Target, a dinitrogenase iron-molybdenum cofactor biosynthesis domain-containing protein from a Bacteroidota bacterium: MRIAFALNIDGEFEKTHFGDADKYCIYNYANGELNLLFEEVNQFKSMDEESVHGKKEKADQIIKFLEDKTVTVLVSRQFGENVRYIASLFIPVKVKEEVPEKVKAILIKHMRWLQDEIENHSERYNMFVMDRGILKQAVKKPRV

Starting antibody Fv: VH: QVQLVQSGAEVKKPGSSVKVSCKASGYTVTIYSVHWVRQAPGQGLEWIGYIINTNFGPEYNQKFKDKATITADESTNTAYMELSSLRSEDTAVYYCARLSKRDSYWGQGTLVTVSS VL: DIQMTQSPSTLSASVGDRVTITCSASSSVALLHWYQQKPGKAPKLLIYTIKKLASGVPARFSGSGSGTEFTLTISSLQPDDFATYYCHQLFETPFTFGQGTKVEVK

Predicted complex (target, then binder):
């Protein structure tokens, strides 16, 4: 399972939108650990976002890039208005003030939740929300 | 439009080497990965390895670690796979491919025949 | 390494038949794809991420399963569907294929 962290140049989570990240750190889960596979500069960061078309094009390029790296989980402070589209492709994990090392530990602890979500989703993944070091799953509406 | 165009068929003697090229268009090989897959005559598909980008180098299936060397040239937008110490068992069609979560683009395949 | 085992290896069927191909993984995978391959051609993606239909693929193809057991189903076999089918995991390197299932004319 590959997990991407949307980070700024200082290695903290990007404060605005996953598409504004300076880089993506892609981790692989194996043998109870998250190990860094590779770190990719966000080559799409400087794309024009002034227009609606430019915003969509930038997001699409970043999404296609992450899909090429076989990413399953996207970890960011914000997903913006693309969150429904993101959730159709990746498990979105929203973080707040947690630092990357803390987030890694919490995701390892709850890896079964992520695996269950992959296996049991319908059209979109449910979002996971981390706040003050506690991971929670966003509540699904009951289906009849 | 993504296209992968491979070099032509090769006939090689045992103990020699071959370098198969894969020219990409419609995407950049240093941004997107290139996978290599082989298919021996009448056999199934085998994943050889891939190159993610030039900064982190390639990753190999352990079976092919000492057989294959995967590289990419950004200036020509071309990926390469070199097979060394060829044996008759290396006779196969070799594909380059872009394999992602929901996209699949394949080269036309390159037949490498190893015979004495 | 995650081993992918397909069943059956060969299947004889007639047009209109319901065809079922299974794929078993040696450990749990989340990214499982199904490919179709015809002689002399590169593989074509049919199903991605277990059950999602690839662009331009007919609705008679479906995927199902979870964990280690996966199924490709063709609800009503058409003449164009005689081919070899492969499952493929893109979850953990090496990204292994199943050995293939040949669907041939009965």
């Amino acid at each position: 399972m590959r997990i991407a962290f949307a980070l700024n140049i200082d290695g903290e989570f990007e404060k605005t939108h996953f598409g504004d990240a300076d880089k993506y750190c892609i981790y692989n889960y194996a043998n109870g650990e998250l190990n860094l596979l590779f770190e990719e500069v966000n080559q799409f960061k400087s794309m024009d976002e002034e227009s609606v078309h430019g915003k969509k094009e930038k997001a699409d390029q970043i999404i296609k890039f992450l899909e090429d790296k076989t990413v399953t989980v996207l970890v960011s402070r914000q997903f913006g208005e693309n969150v429904r589209y993101i959730a159709s492709l990746f498990i979105p994990v929203k973080v707040k003030e947690e630092v990357p090392e803390k987030v890694k530990a919490i995701l390892i602890k709850h890896m079964r939740w992520l695996q269950d979500e992959i296996e049991n989703h319908s059209e979109r993944y449910n979002m996971f929300v981390m706040d003050r070091g506690i991971l929670k799953q966003a509540v699904k509406k009951p289906r009849v | 439009q993504v296209q992968l165009v491979q070099s032509g068929a090769e006939v090689k003697k045992p103990g020699s080497s071959v370098k198969v090229s894969c020219k990409a268009s419609g995407y950049t090989v240093t941004i997107y990965s290139v996978h290599w897959v082989r298919q021996a005559p009448g056999q199934g598909l085998e994943w050889i390895g891939y190159i993610i980008n030039t900064n982190f180098g390639p990753e190999y299936n352990q079976k092919f670690k000492d057989k294959a060397t995967i590289t990419a040239d950004e200036s020509t937008n071309t990926a390469y796979m070199e097979l060394s110490s060829l044996r008759s068992e290396d006779t196969a069609v070799y594909y380059c491919a872009r394999l992602s979560k929901r996209d699949s683009y394949w080269g036309q395949g390159t037949l490498v025949t190893v015979s004495s | 390494d995650i081993q992918m085992t397909q069943s059956p290896s060969t299947l004889s069927a007639s047009v209109g038949d319901r065809v079922t191909i299974t794929c078993s993984a040696s450990s749990s995978v989340a990214l499982l794809h199904w490919y179709q391959q015809k002689p002399g051609k590169a593989p074509k993606l049919l199903i991605y991420t277990i059950k999602k239909l690839a662009s331009g693929v007919p609705a008679r193809f479906s995927g199902s399963g979870s964990g280690t057991e996966f199924t490709l189903t063709i609800s009503s076999l058409q003449p164009d569907d005689f081919a070899t089918y492969y499952c493929h995991q893109l979850f953990e390197t090496p990204f292994t294929f199943g050995q293939g299932t040949k669907v041939e004319v009965k």

The modelled site centred on a target helix bearing Phe65, Glu67, Asp68 and Lys69. The VH loops covered this helix and reached the neighbouring strand at Phe38 and Glu40, while VL met Met1, Thr70, Ile118 and Glu119. Numbering is sequential along each chain; binder residues are prefixed VH or VL, and unprefixed residues belong to the target. All structures and binding changes were computed, and none was checked by experiment. Each mutant was built on, and compared with, the best design so far, termed the template.

## Mutant 1

VH Ser100→Asn with VL Lys51→Thr scored far below the template. The serine had only grazed Glu67 and Asp68, and the lysine had lain at the edge of His121 and Ser122. The mutant yielded no reliable pose, a loss that such faint contacts did not explain.

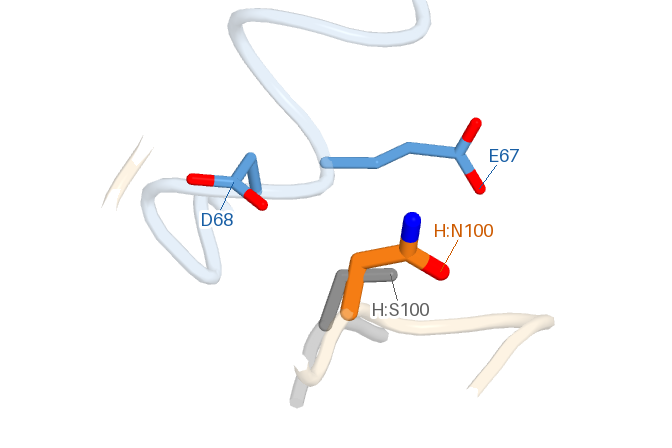
VH Ser100→Asn beside Glu67 and Asp68, with the old side chain gray, the new one orange and target residues blue. Dashes in these pictures mark polar contacts in a single prediction; the text goes by what most predictions agree on, which may be fewer bonds.

## Mutant 2

VH Ser100→His with VH Arg102→Asn was far inferior by the score. The arginine had packed against Glu67 and Leu89, formed a salt bridge with Glu67 and hydrogen-bonded to Tyr85. No dependable complex was predicted. Asparagine lacks both the reach and the charge for that role, although the bulkier histidine may also have contributed.

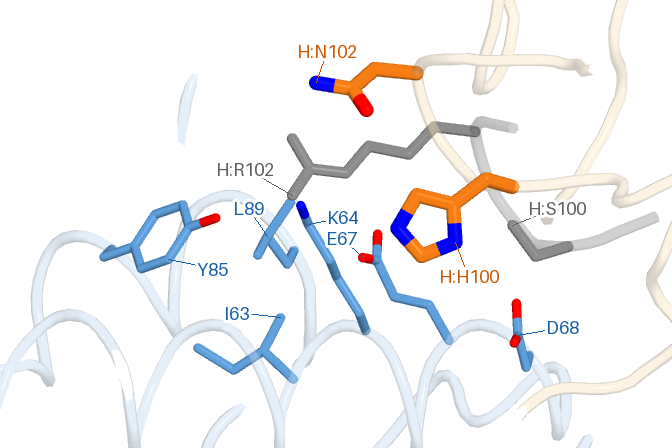
VH Arg102→Asn and VH Ser100→His near Glu67, Asp68, Tyr85 and Leu89.

## Mutant 3

Pairing VH Asn53→Val with VL Phe91→Trp put the score far below the template's. The asparagine had hydrogen-bonded to Glu40, which a valine side chain cannot do, and the phenylalanine had rested on Met1. The new pose was uncertain, and neither swap could be singled out.

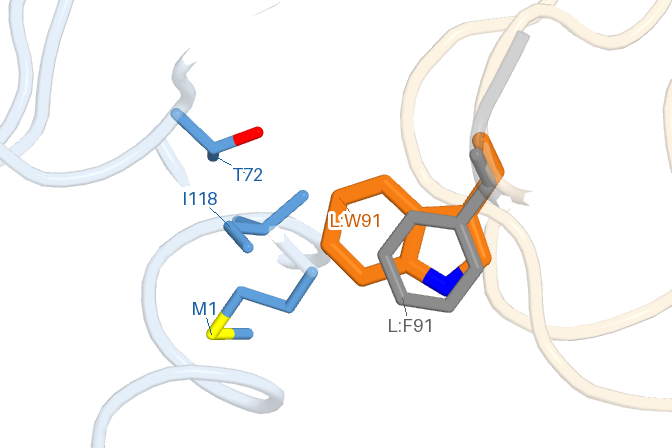
VL Phe91→Trp with Met1, Thr72 and Ile118.

## Mutant 4

VH Ile52→Thr with VL Ala30→Gln scored above the template and replaced it. Threonine kept the backbone hydrogen bond to Lys69 but gave up isoleucine's packing on Phe38 and Lys69. Glutamine lay against Ile118, as alanine had, and VL Ser28 lost its hydrogen bond to Glu119. These contacts did not account for the gain.

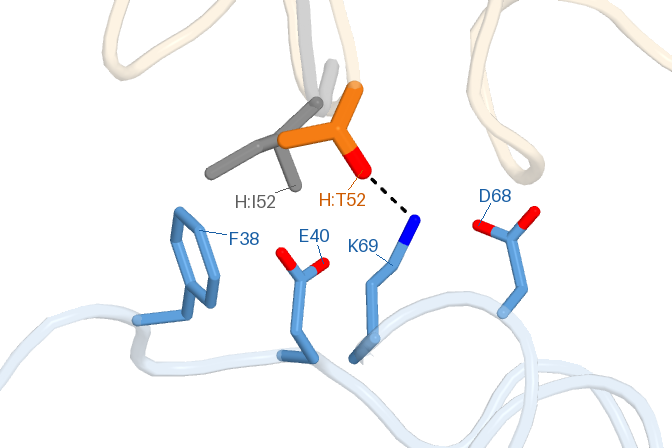
VH Ile52→Thr among Phe38, Glu40, Asp68 and Lys69.

## Mutant 5

VH Tyr32→Val with VL Lys51→Ser scored far lower than the template. The tyrosine had spanned Lys64, Phe65 and Asp68 and hydrogen-bonded to Gln61, while the lysine in this template bonded to the His121 backbone. No trustworthy pose emerged; both replacements were probably too short to maintain those contacts.

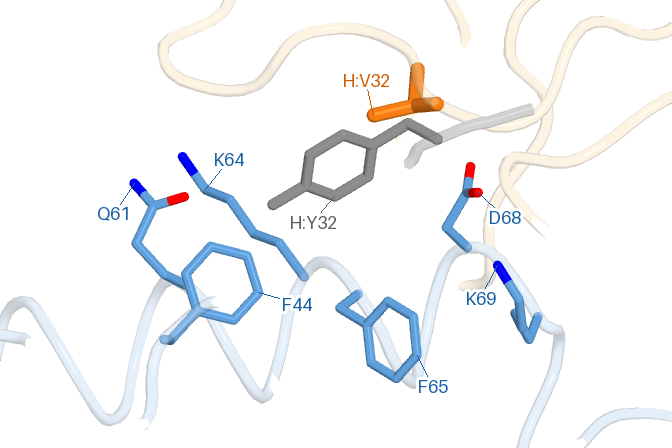
VH Tyr32→Val facing Gln61, Lys64, Phe65 and Asp68.

## Mutant 6

By the score, VH Phe56→Trp with VH Ser100→Ala was inferior. The larger ring found no partners beyond Phe38 and Glu39, and alanine, like serine, only brushed Glu67 and Asp68. VH Lys101 lost its main-chain hydrogen bond with Glu67, suggesting a small shift in CDR-H3.

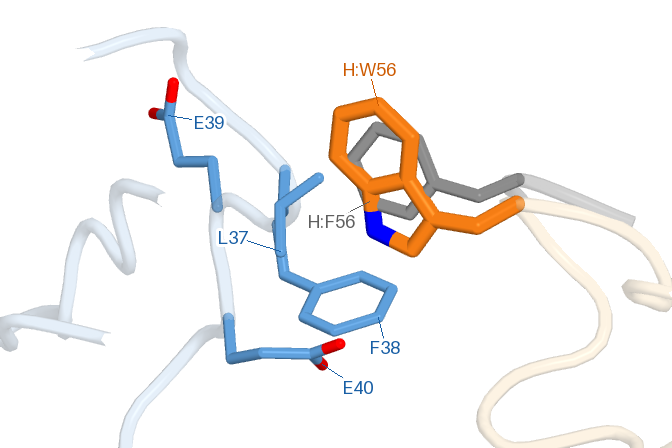
VH Phe56→Trp alongside Phe38 and Glu39.

## Mutant 7

The single swap VH Leu99→Tyr scored far below the template. The leucine had made only marginal contact with Asp68, yet the mutant could not be placed with confidence. This CDR-H3 residue may have supported the loop's shape in a way that the larger, more polar tyrosine could not.

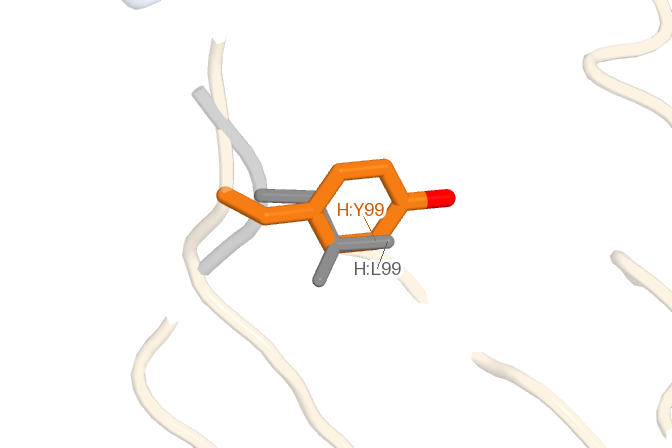
VH Leu99→Tyr, with no target residue near enough to be drawn.

## Mutant 8

VH Lys101→Trp alone was far inferior by the score. Lysine had packed on Glu67 and formed hydrogen bonds with the backbones of Glu67, Val71 and Leu89. Tryptophan hydrogen-bonded to Glu67 and pressed against Glu67, Val71, Thr72 and Phe90. Despite this wider contact, the rigid double ring may have been too bulky for the space.

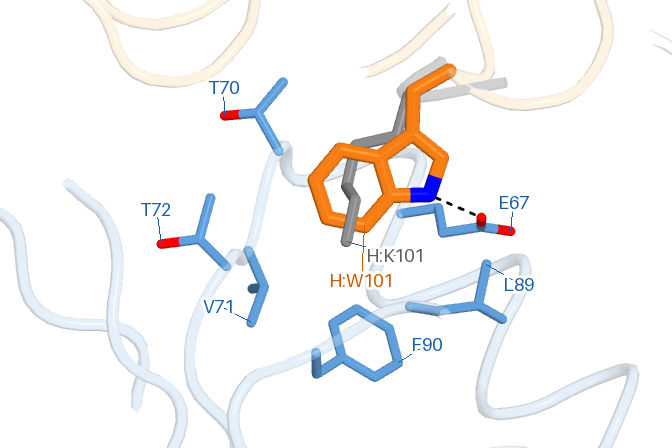
VH Lys101→Trp amid Glu67, Val71, Thr72, Leu89 and Phe90.

## Mutant 9

Combining VH Arg102→Asn with VL Phe91→Lys gave a score far below the template's. The swaps removed the arginine that bridged to Glu67 and put a charge where an aromatic ring had covered Met1. No credible pose resulted. Each position had now fared badly twice, though never in isolation.

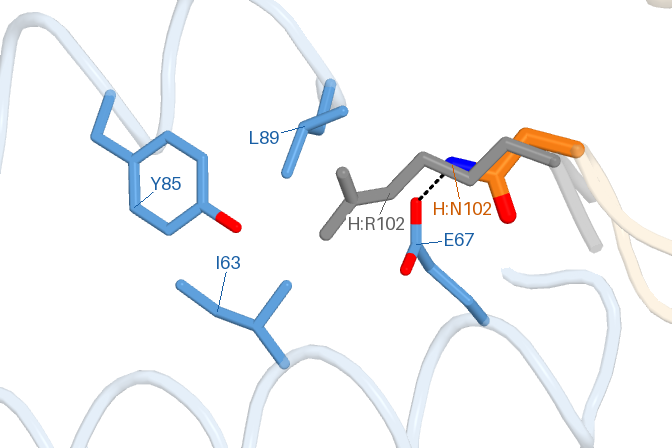
VH Arg102→Asn near Ile63, Glu67, Tyr85 and Leu89.

## Mutant 10

VH Ser33→Val with VH Phe56→Gly was superior by the score and became the template. Valine packed against Asp68 where serine had hydrogen-bonded to it, and glycine abandoned the contacts with Phe38 and Glu39. VH Asn53 traded its bond to Glu40 for packing on Phe38, while VH Thr52 gained packing on Lys69 and VH Tyr32 a backbone hydrogen bond to it. The two loops may have settled more closely around Lys69, through either swap or both.

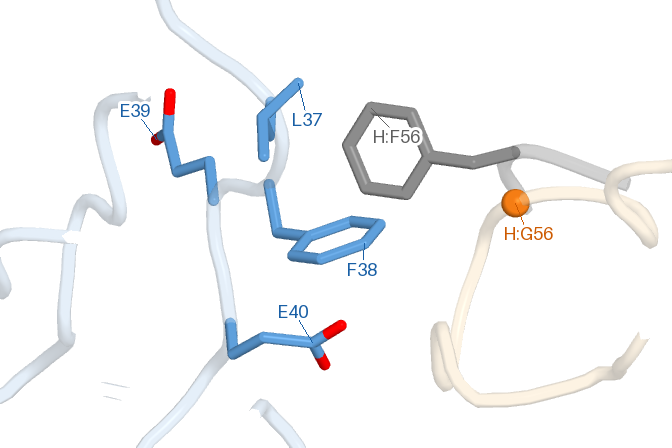
VH Phe56→Gly beside Phe38, Glu39 and Glu40.

## Mutant 11

VH Ile31→Gln with VH Tyr32→Gln scored far below the new template. Both original residues had packed on Phe44 and Phe65 and made backbone hydrogen bonds to Lys69. The mutant had no well-defined pose, plausibly because two flexible, polar side chains covered this aromatic patch poorly.

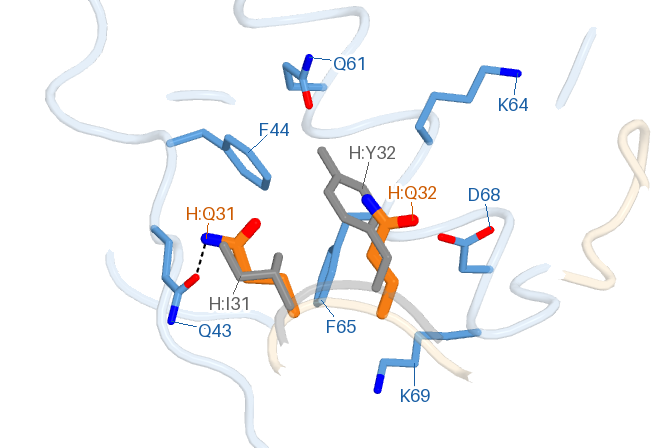
VH Ile31→Gln and VH Tyr32→Gln near Gln43, Phe44, Phe65 and Lys69.

## Mutant 12

VH Tyr32→Trp with VL Gln30→His proved inferior by the score. Histidine preserved the contact with Ile118, but tryptophan left Phe44, Lys64, Phe65 and Lys69 and scarcely reached Asp68. VH Ile31 and VH Thr52 also lost their backbone bonds to Lys69. New contacts elsewhere, including VH Val33 against Lys69, apparently did not compensate.

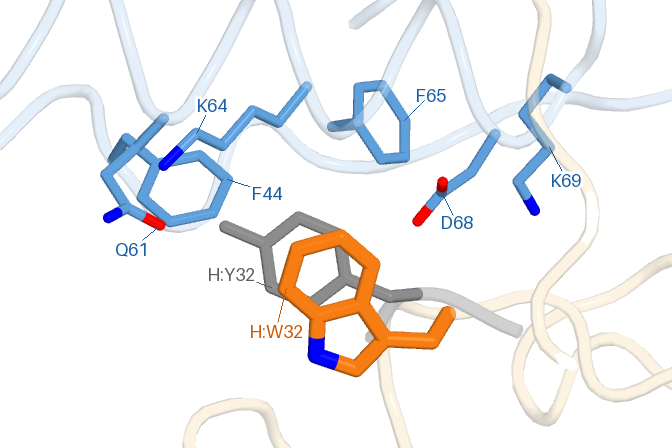
VH Tyr32→Trp with Phe44, Lys64, Phe65, Asp68 and Lys69.

## Mutant 13

VH Lys101→Ile scored above the template and was carried forward. Isoleucine retained the packing on Glu67 and Thr70 without lysine's hydrogen bonds to the Val71 and Leu89 backbones. VH Arg98 gained contact with Asp68, and VL Gln30 now packed on and hydrogen-bonded to Glu119. Taken with the tryptophan result, this suggested that a compact nonpolar side chain fitted here, perhaps also avoiding the cost of burying a charge.

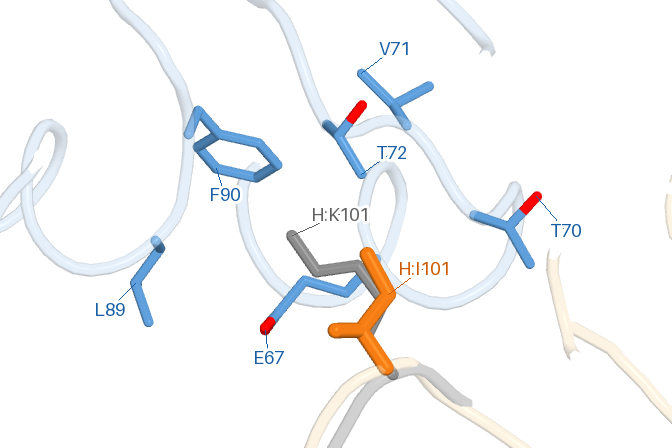
VH Lys101→Ile among Glu67, Thr70, Val71 and Leu89.

## Mutant 14

VH Thr54→Ser scored about level with the template, which was retained. Threonine had hardly met Glu40, whereas serine hydrogen-bonded to it and packed on Phe38. The added contacts brought no clear benefit, possibly because a bond at the rim competes with water.

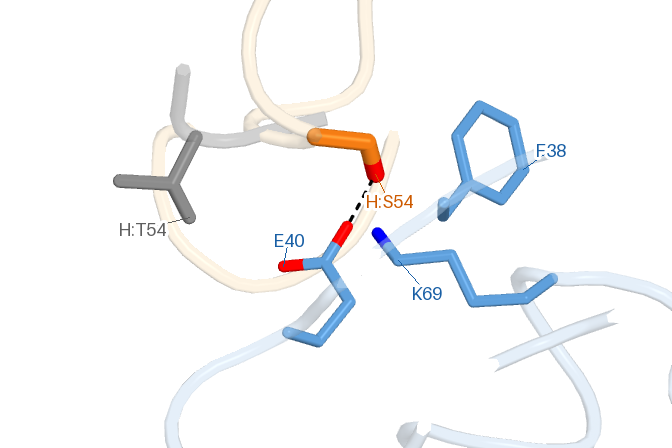
VH Thr54→Ser near Phe38, Glu40 and Lys69.

## Mutant 15

VH Thr54→His with VL Gln30→Val left the score essentially unchanged and was not adopted. Histidine only skimmed Glu40 and Gln43. Valine kept the packing on Gln115 and Ile118 but lost Glu119. VH Ser100 lost its bonds to the Glu67 and Asp68 backbones, perhaps offset by new contacts with Tyr85, Ser88 and Ser122.

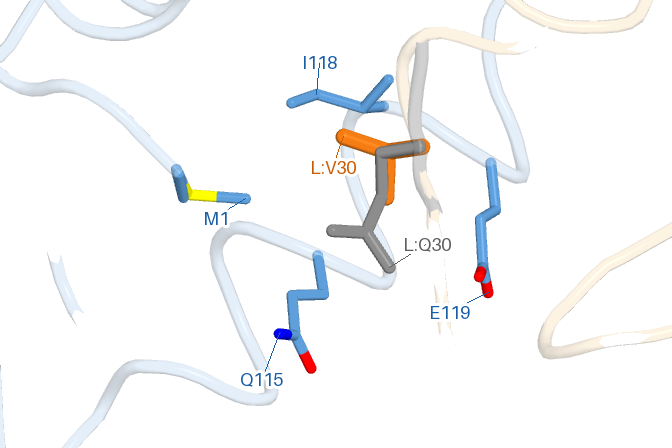
VL Gln30→Val facing Gln115, Ile118 and Glu119.

## Final design and target preferences

Mutant 13 was the best design overall and scored far above the starting Fv, with a confidently predicted interface. It carried VH Ser33→Val, VH Ile52→Thr, VH Phe56→Gly, VH Lys101→Ile and VL Ala30→Gln.

Final sequence: VH: QVQLVQSGAEVKKPGSSVKVSCKASGYTVTIYVVHWVRQAPGQGLEWIGYITNTNGGPEYNQKFKDKATITADESTNTAYMELSSLRSEDTAVYYCARLSIRDSYWGQGTLVTVSS VL: DIQMTQSPSTLSASVGDRVTITCSASSSVQLLHWYQQKPGKAPKLLIYTIKKLASGVPARFSGSGSGTEFTLTISSLQPDDFATYYCHQLFETPFTFGQGTKVEVK

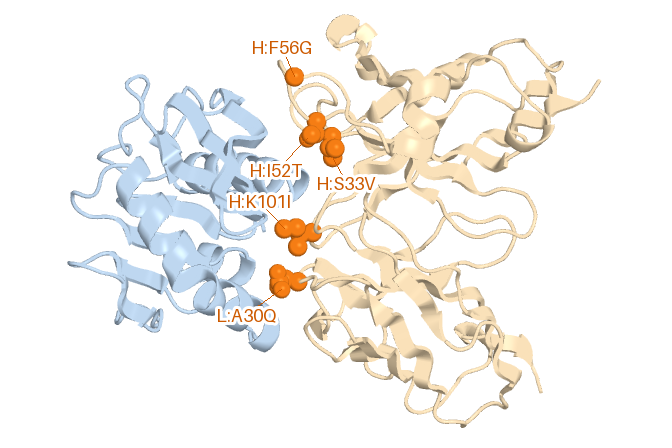
The final complex, with the target pale blue, the binder pale orange and side chains that differ from the start as orange spheres.

The predictions favored a binder anchored on the helix from Gln61 to Lys69. VH Ile31 and VH Tyr32 supplied nonpolar cover for Phe65, the tyrosine also reaching Phe44 and Gln61, and both joined VH Thr52 in backbone bonding to Lys69. The acidic Glu67 and Asp68 were met by salt bridges from VH Arg102 and VH Arg98 and by hydrogen bonds from the small, polar VH Ser100. Single swaps supported compact isoleucine at VH 101 and leucine over tyrosine at VH 99.

The periphery appeared more tolerant: VH 54 accepted serine or histidine, VH 56 needed no ring, and VL 30 packed on Ile118 with every side chain tried. The predictions most clearly disfavored large aromatics at VH 99 and VH 101. Every mutant replacing VH Tyr32, VH Ser100, VH Arg102, VL Lys51 or VL Phe91 also scored lower, so the predictions favored keeping these residues, although that evidence came only from paired swaps.